Recognition of a YokE-like PH domain by a helical minibinder

The starting design was a 64-residue minibinder whose three helices lay against the strands of its target, a YokE-like PH domain-containing protein from Bacillales. All structures and binding outcomes described here were computed, and none was measured.

Target sequence: MYLIAEHPYVKVQREVNSVEQVNIEHERVIYLYNDRIVTQHRVFSIEDVLDLSYRAIGGEGGLLYLHTTGGLYTYTVKTSPQKFINAFKDYWKK

Starting design: MSEEELMLEAFAEEWERNPLFREFMEERLPEWERTLAEEGLDEEDAAQIAMFRRVLRRKRAAAG

The two are predicted to dock like this:
Amino acid sequence: MYLIAEHPYVKVQREVNSVEQVNIEHERVIYLYNDRIVTQHRVFSIEDVLDLSYRAIGGEGGLLYLHTTGGLYTYTVKTSPQKFINAFKDYWKK
Amino acid sequence: MSEEELMLEAFAEEWERNPLFREFMEERLPEWERTLAEEGLDEEDAAQIAMFRRVLRRKRAAAG
């Protein structure tokens, strides 16, 4: 098992108190290994990963889509994850 | 435009560009939702499901 690429993502939690709603950002990293993709709370065997895609939101960030046999997972990224996606596609998917 | 509306537009673009997304949203979303609930759904998973449901609702409204 060896690391091929990584990319930072954030989890935004909406917190509600008696006065207002606020968004809290938790900084995390998605890792691409030779046999798996690893996130904070999930590990995906590379064989289960069907596709990775990215759609920009507004100015500088967007959504990274992880399509798996078990479902779809999205990750909010502040910078384009295109290098991460290219590494995945170059290594396993053409 | 609000952050929520920008996210919905990103999902709409993925819908148009990726058949895996369309298949998931139209056919597998309820099954995926049930699977996550069985594994222990957290607040982040619930928010994601709510967003996916909003996307599907918008696409059905646009289709007429």
């Amino acid at each position: 098992m060896y690391l091929i690429a990584e990319h930072p993502y954030v989890k935004v939690q909406r917190e509600v108190n008696s006065v207002e709603q606020v968004n809290i950002e938790h900084e995390r990293v998605i890792y691409l290994y030779n046999d798996r993709i690893v996130t904070q709370h999930r590990v995906f065997s590379i064989e289960d990963v069907l596709d990775l895609s990215y759609r920009a939101i507004g100015g500088e960030g967007g959504l990274l889509y992880l399509h798996t046999t078990g479902g779809l997972y999205t990750y909010t990224v502040k910078t384009s994850p295109q290098k991460f996606i290219n590494a995945f596609k170059d290594y396993w998917k053409k | 435009m609000s952050e929520e509306e920008l996210m919905l537009e990103a999902f709409a673009e993925e819908w148009e560009r990726n058949p895996l997304f369309r298949e998931f949203m139209e056919e597998r979303l309820p099954e995926w939702e049930r699977t996550l609930a069985e594994e222990g759904l957290d607040e982040e998973d619930a928010a994601q499901i709510a967003m996916f449901r909003r996307v599907l609702r918008r696409k059905r409204a646009a289709a007429g």

On helix 1, the binder's L6, M7, A10 and F11 covered a hydrophobic patch formed by target I57, L63 and Y65. Binder E14 and N18 engaged the target's polar D51, S53, R55 and H67. Helix 2 brought F21, F24 and W32 against the target's stretch from Y65 to L72, while helix 3 reached target K11, R42, L72 and T74.

The first mutant, F21->L + W32->Y, scored far below the starting design. On helix 2, F21 had rested against target Y65, H67 and L72, and W32 against target G71. The mutant could not be placed reliably on the target. Shrinking both side chains may have loosened the packing, but their effects could not be separated.

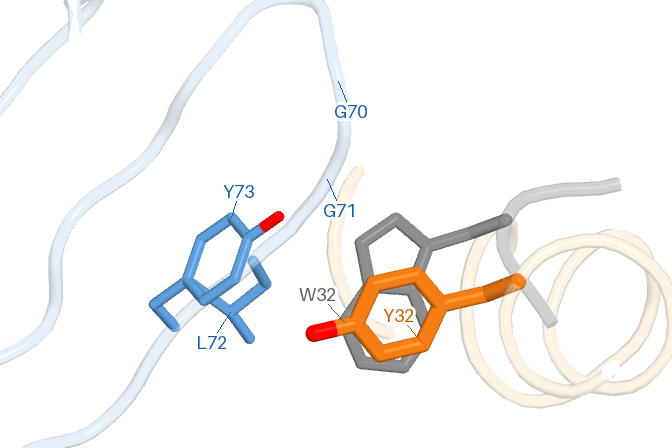
W32->Y is shown near target G70, G71, L72 and Y73, with the old side chain gray, the new one orange and target residues blue. Each close-up shows one of several predicted models, with close polar atoms joined by dashes; only those that persist from model to model count as bonds in the text.

W32->F alone was predicted to be beneficial. Where tryptophan had touched only target G71, phenylalanine also reached L72 and Y73. Glycine leaves the backbone exposed, and the smaller ring probably settled more easily against that surface. This mutant became the current lead.

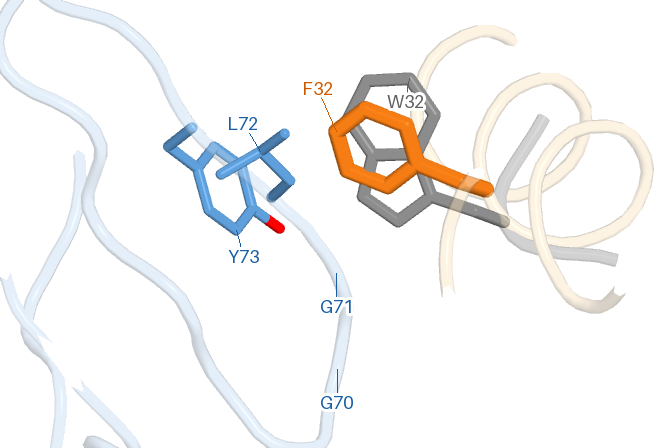
W32->F is shown with target G70, G71, L72 and Y73.

A12->S, on helix 1, was predicted to be neutral and was not kept. Neither residue made lasting contact with the target, so the added hydroxyl apparently had little to contribute.

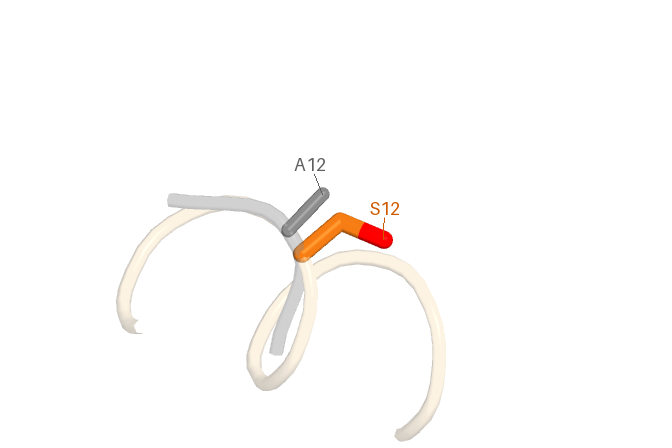
A12->S is shown with no target residue near enough to draw.

With F21->V, the design scored below the current lead. Valine retained target L72 but lost Y65 and H67, presumably because a short, branched side chain could not span the same surface as a ring. Helix 1 contacts changed too: binder F11 gained target T74, while binder E13 and E14 stopped packing against target R55.

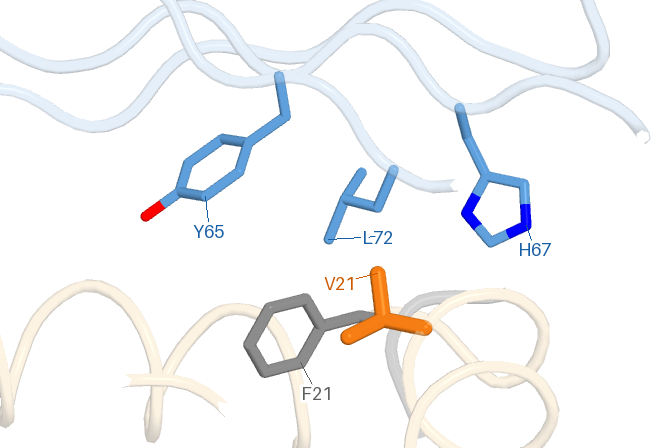
F21->V is shown beside target Y65, H67 and L72.

The charge reversal E43->R, on helix 3, scored about level with the current lead and was set aside. The glutamate had formed a salt bridge with target R14, whereas arginine found no stable partner, and binder F32 also lost touch with target L72. The bridge seemed dispensable, as ion pairs exposed to water often are.

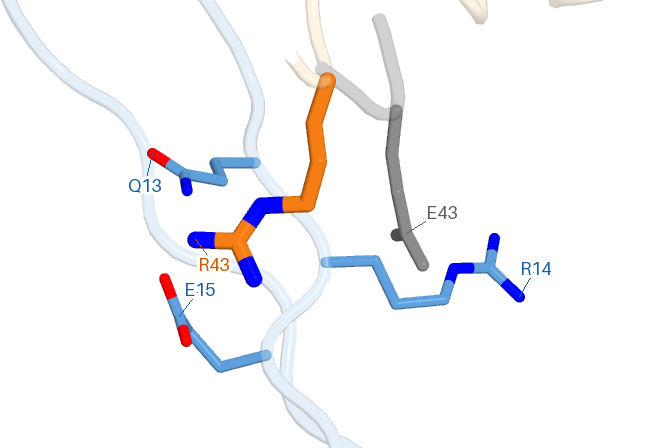
E43->R is shown near target Q13, R14 and E15.

E14->H was predicted to weaken binding greatly. From helix 1, the glutamate had hydrogen-bonded to target S53 and H67, lain against R55 and Y65, and formed a salt bridge with R55. No dependable complex emerged with histidine. Its ring lacks the negative charge and probably could not satisfy the same set of partners.

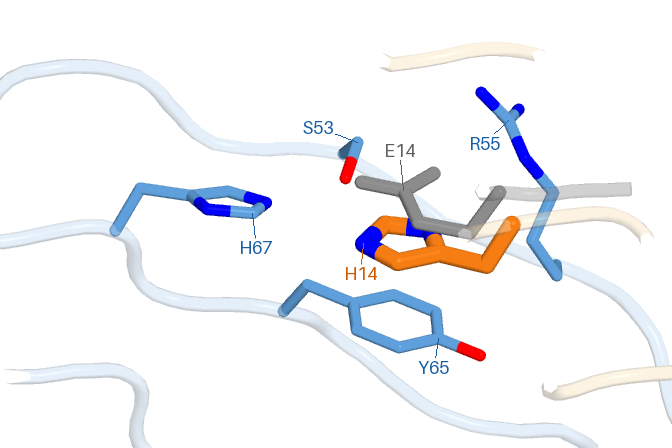
E14->H is overlaid on the earlier design's pose, among target S53, R55, Y65 and H67.

N18->K + E39->Q scored far below the current lead. In the loop after helix 1, N18 had hydrogen-bonded to target D51 and H67. Lysine replaced these bonds with a salt bridge to D51, and binder E14 also lost its bond to H67. On helix 2, Q39 gave up the glutamate's bridge to target R42, which paired with binder D45 instead, and binder E43 lost its bridge to target R14. Disrupted bonding around target H67 was a plausible cause, though neither mutation was tested alone.

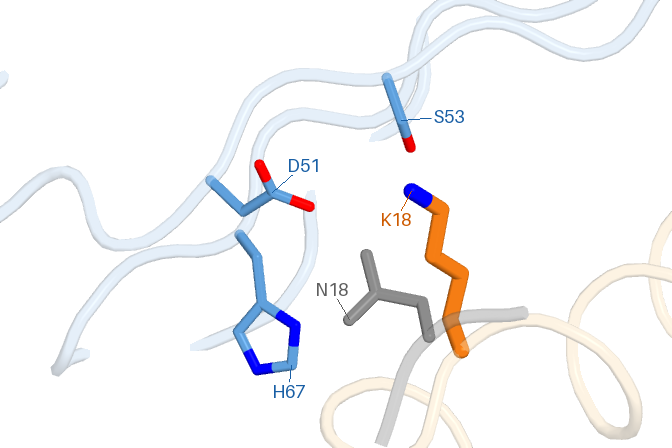
N18->K is shown with target D51, S53 and H67.

E44->A, on helix 3, left predicted binding essentially unchanged and was not retained. The glutamate had leaned on target K11 and hydrogen-bonded to the backbone of target V12, which alanine only grazed. Binder R28 meanwhile gained a bond to the backbone of target T68. Either the lost contacts mattered little or the new one offset them.

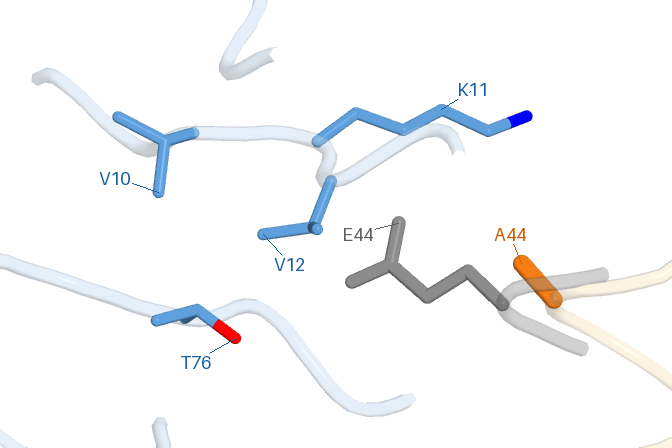
E44->A is shown near target V10, K11, V12 and T76.

R17->A + T35->R was predicted to be strongly deleterious. R17, on helix 1, had lain against target R55 despite their like charges, while T35, on helix 2, had made no persistent contact. The mutant yielded no trustworthy placement. Arginines can stack on one another, so alanine may have removed useful packing, but this pair could not establish that.

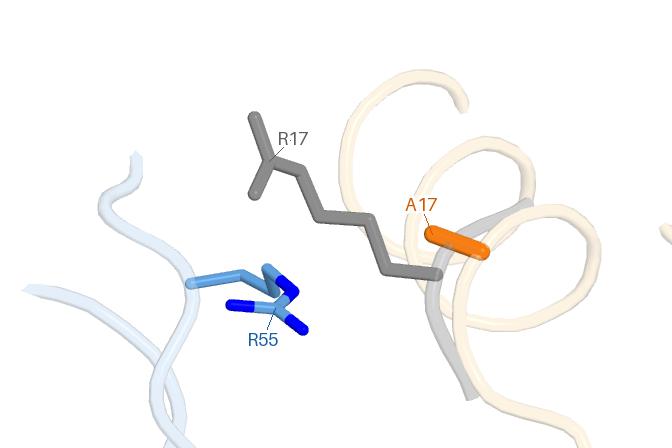
R17->A is superimposed on the earlier design's pose beside target R55.

N18->V + D42->E, both in binder loops, was predicted to weaken binding. Valine lost the hydrogen bonds to target D51 and H67 and merely brushed target R55, which no longer packed with binder E13 or R17. E42 exchanged the aspartate's salt bridge to target K11 for a hydrogen bond and packing with target H41. Binder D45 gained a bridge to target R42, and binder E43 lost its own to target R14. The result again suggested a role for the asparagine's amide, without isolating it.

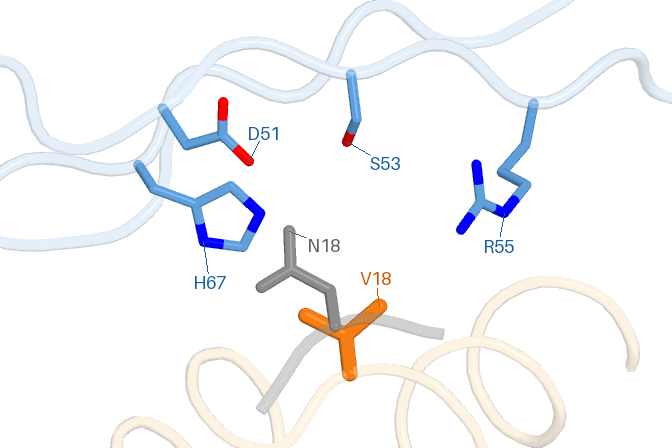
N18->V is shown among target D51, S53, R55 and H67.

The helix 2 mutant F21->L + R28->G scored far below the current lead. It removed the ring lying against target Y65, H67 and L72, along with the arginine bonded to the backbone of target T69, and its position on the target was uncertain. Glycine may also have destabilized the helix. Every replacement of F21 had accompanied a decline, although only valine had been tested alone.

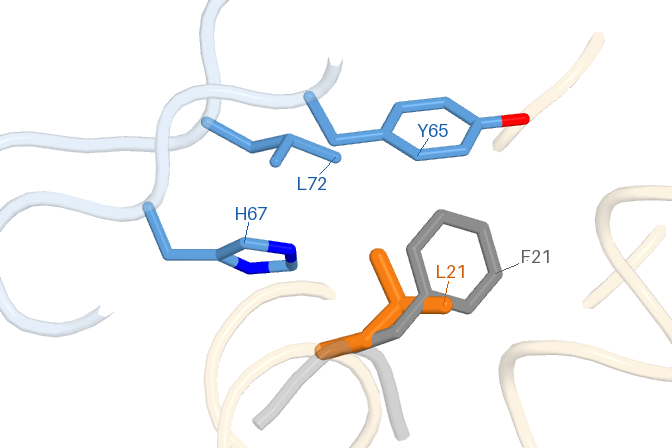
F21->L is shown with target Y65, H67 and L72.

T35->R + K59->Q was predicted to strengthen binding, and both mutations joined F32 in the current lead. Unlike threonine, the long arginine reached target G70, resting against it and hydrogen-bonding to its backbone. Position 59, on helix 3, had no regular target contact before or after. Binder F11 and F52 gained packing with target T74, and binder D45 bridged to target R42, while F32's contact with target L72 and the bridges to target K11 and R14 were lost. The backbone bond was an attractive but unproven explanation. Since R35 was tolerated here, suspicion for the earlier decline fell more on R17->A.

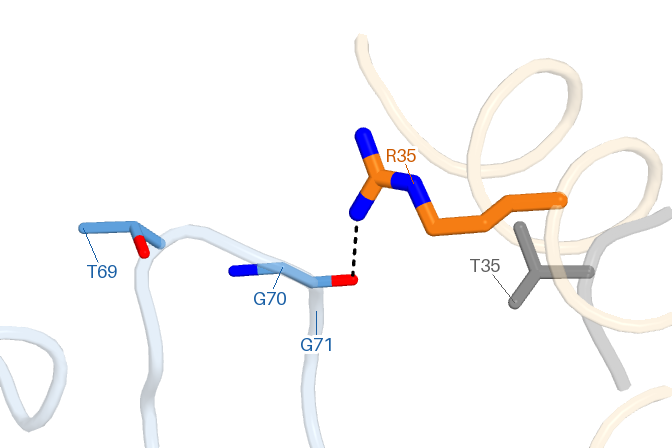
T35->R is shown beside target T69, G70 and G71.

For F24->S + R28->D, on helix 2, the prediction was strongly deleterious. F24 had covered target G71 and L72, and R28 had hydrogen-bonded to the backbone of target T68 and T69. No reliable bound arrangement was found. Serine offers little hydrophobic surface and aspartate cannot donate hydrogen bonds as arginine does, so either mutation could have been costly.

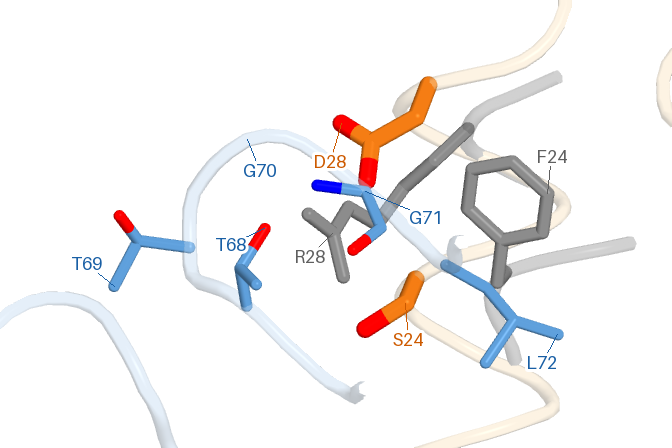
F24->S + R28->D is shown along target T68, T69, G70, G71 and L72.

F32->I scored far below the current lead. The ring had lain over target G70, G71 and Y73, but isoleucine held no lasting contact. Binder R35 also lost target G70 and binder E39 lost its bridge to target R42, and a new bridge from binder E44 to target K11 did not compensate. Hydrophobicity alone seemed insufficient, with this surface apparently preferring a flat ring.

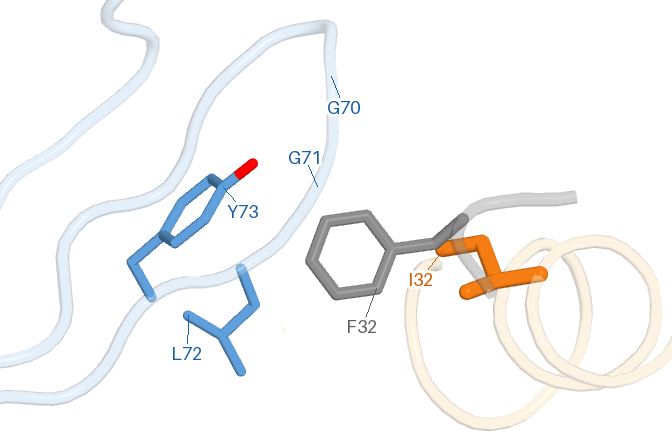
F32->I is shown near target G70, G71, L72 and Y73.

Much weaker binding was predicted for R17->A + A37->R. A37, on helix 2, had no consistent target partner, whereas R17 had rested against target R55, and the mutant could not be positioned with confidence. This repeated decline with a different companion mutation strengthened the inference that R17 mattered, perhaps through packing or by supporting its own helix.

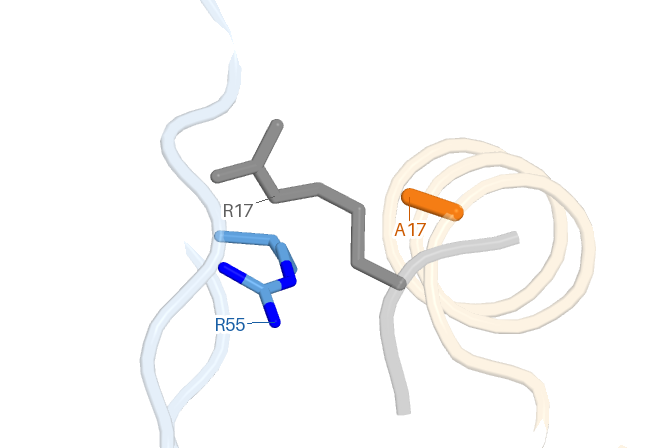
R17->A is laid onto the earlier design's pose next to target R55.

E39->Q + L41->M scored above the current lead and was adopted. Glutamine on helix 2 surrendered the salt bridge to target R42 for a glancing contact, and neither leucine nor methionine in the following loop engaged the target steadily. The contacts did not explain the gain. Tolerance of Q39 did, however, point toward N18->K as the likelier liability in their earlier pairing.

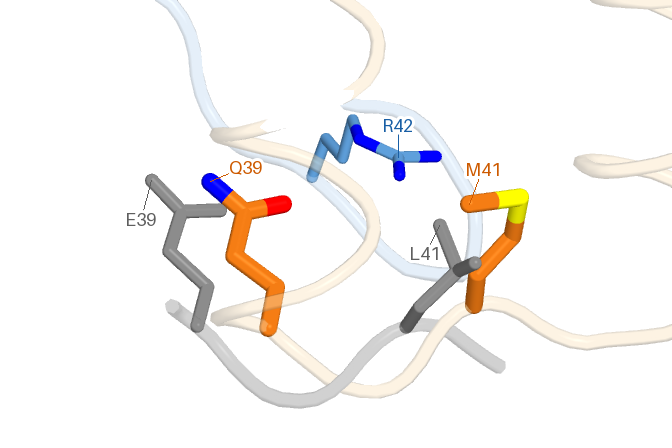
E39->Q + L41->M is shown with target R42.

The best design overall thus carried W32->F + T35->R + E39->Q + L41->M + K59->Q. It scored far above the starting design, and its interface was predicted with confidence.

Final design: MSEEELMLEAFAEEWERNPLFREFMEERLPEFERRLAEQGMDEEDAAQIAMFRRVLRRQRAAAG

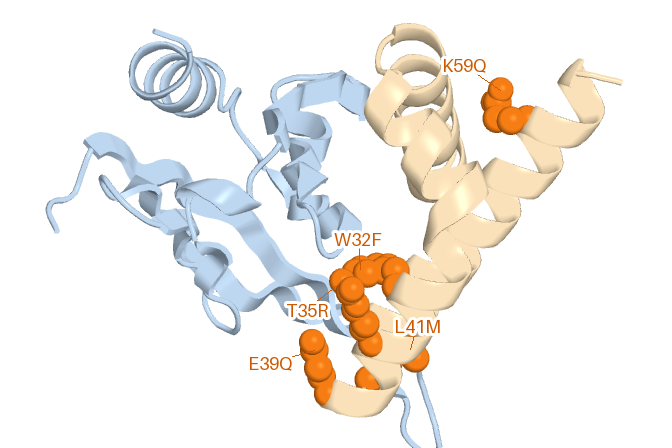
The final complex is shown with the target pale blue, the binder pale orange and side chains that differ from the start as orange spheres.

Taken together, the predictions favored aromatic packing beside a precise polar network. On helix 2, they favored phenylalanine at binder position 21, against target H67 and L72, and at 32, against target G71 and Y73, where it surpassed both tryptophan and isoleucine. They favored glutamate at binder position 14 for target S53, R55 and H67. Paired mutations gave less direct support to binder N18 for target D51 and H67, binder R17 beside target R55, and binder F24, R28 and R35 around the target's T69 to L72. The hydrophobic contacts of helix 1 with target I57, L63 and Y65 persisted but were never tested by mutation.

The predictions disfavored replacing the interface rings with aliphatic side chains, disturbing the hydrogen bonds to target H67, and, apparently, removing R17 despite its like-charged neighbor. Salt bridges to target K11, R14 and R42 appeared far more open to change.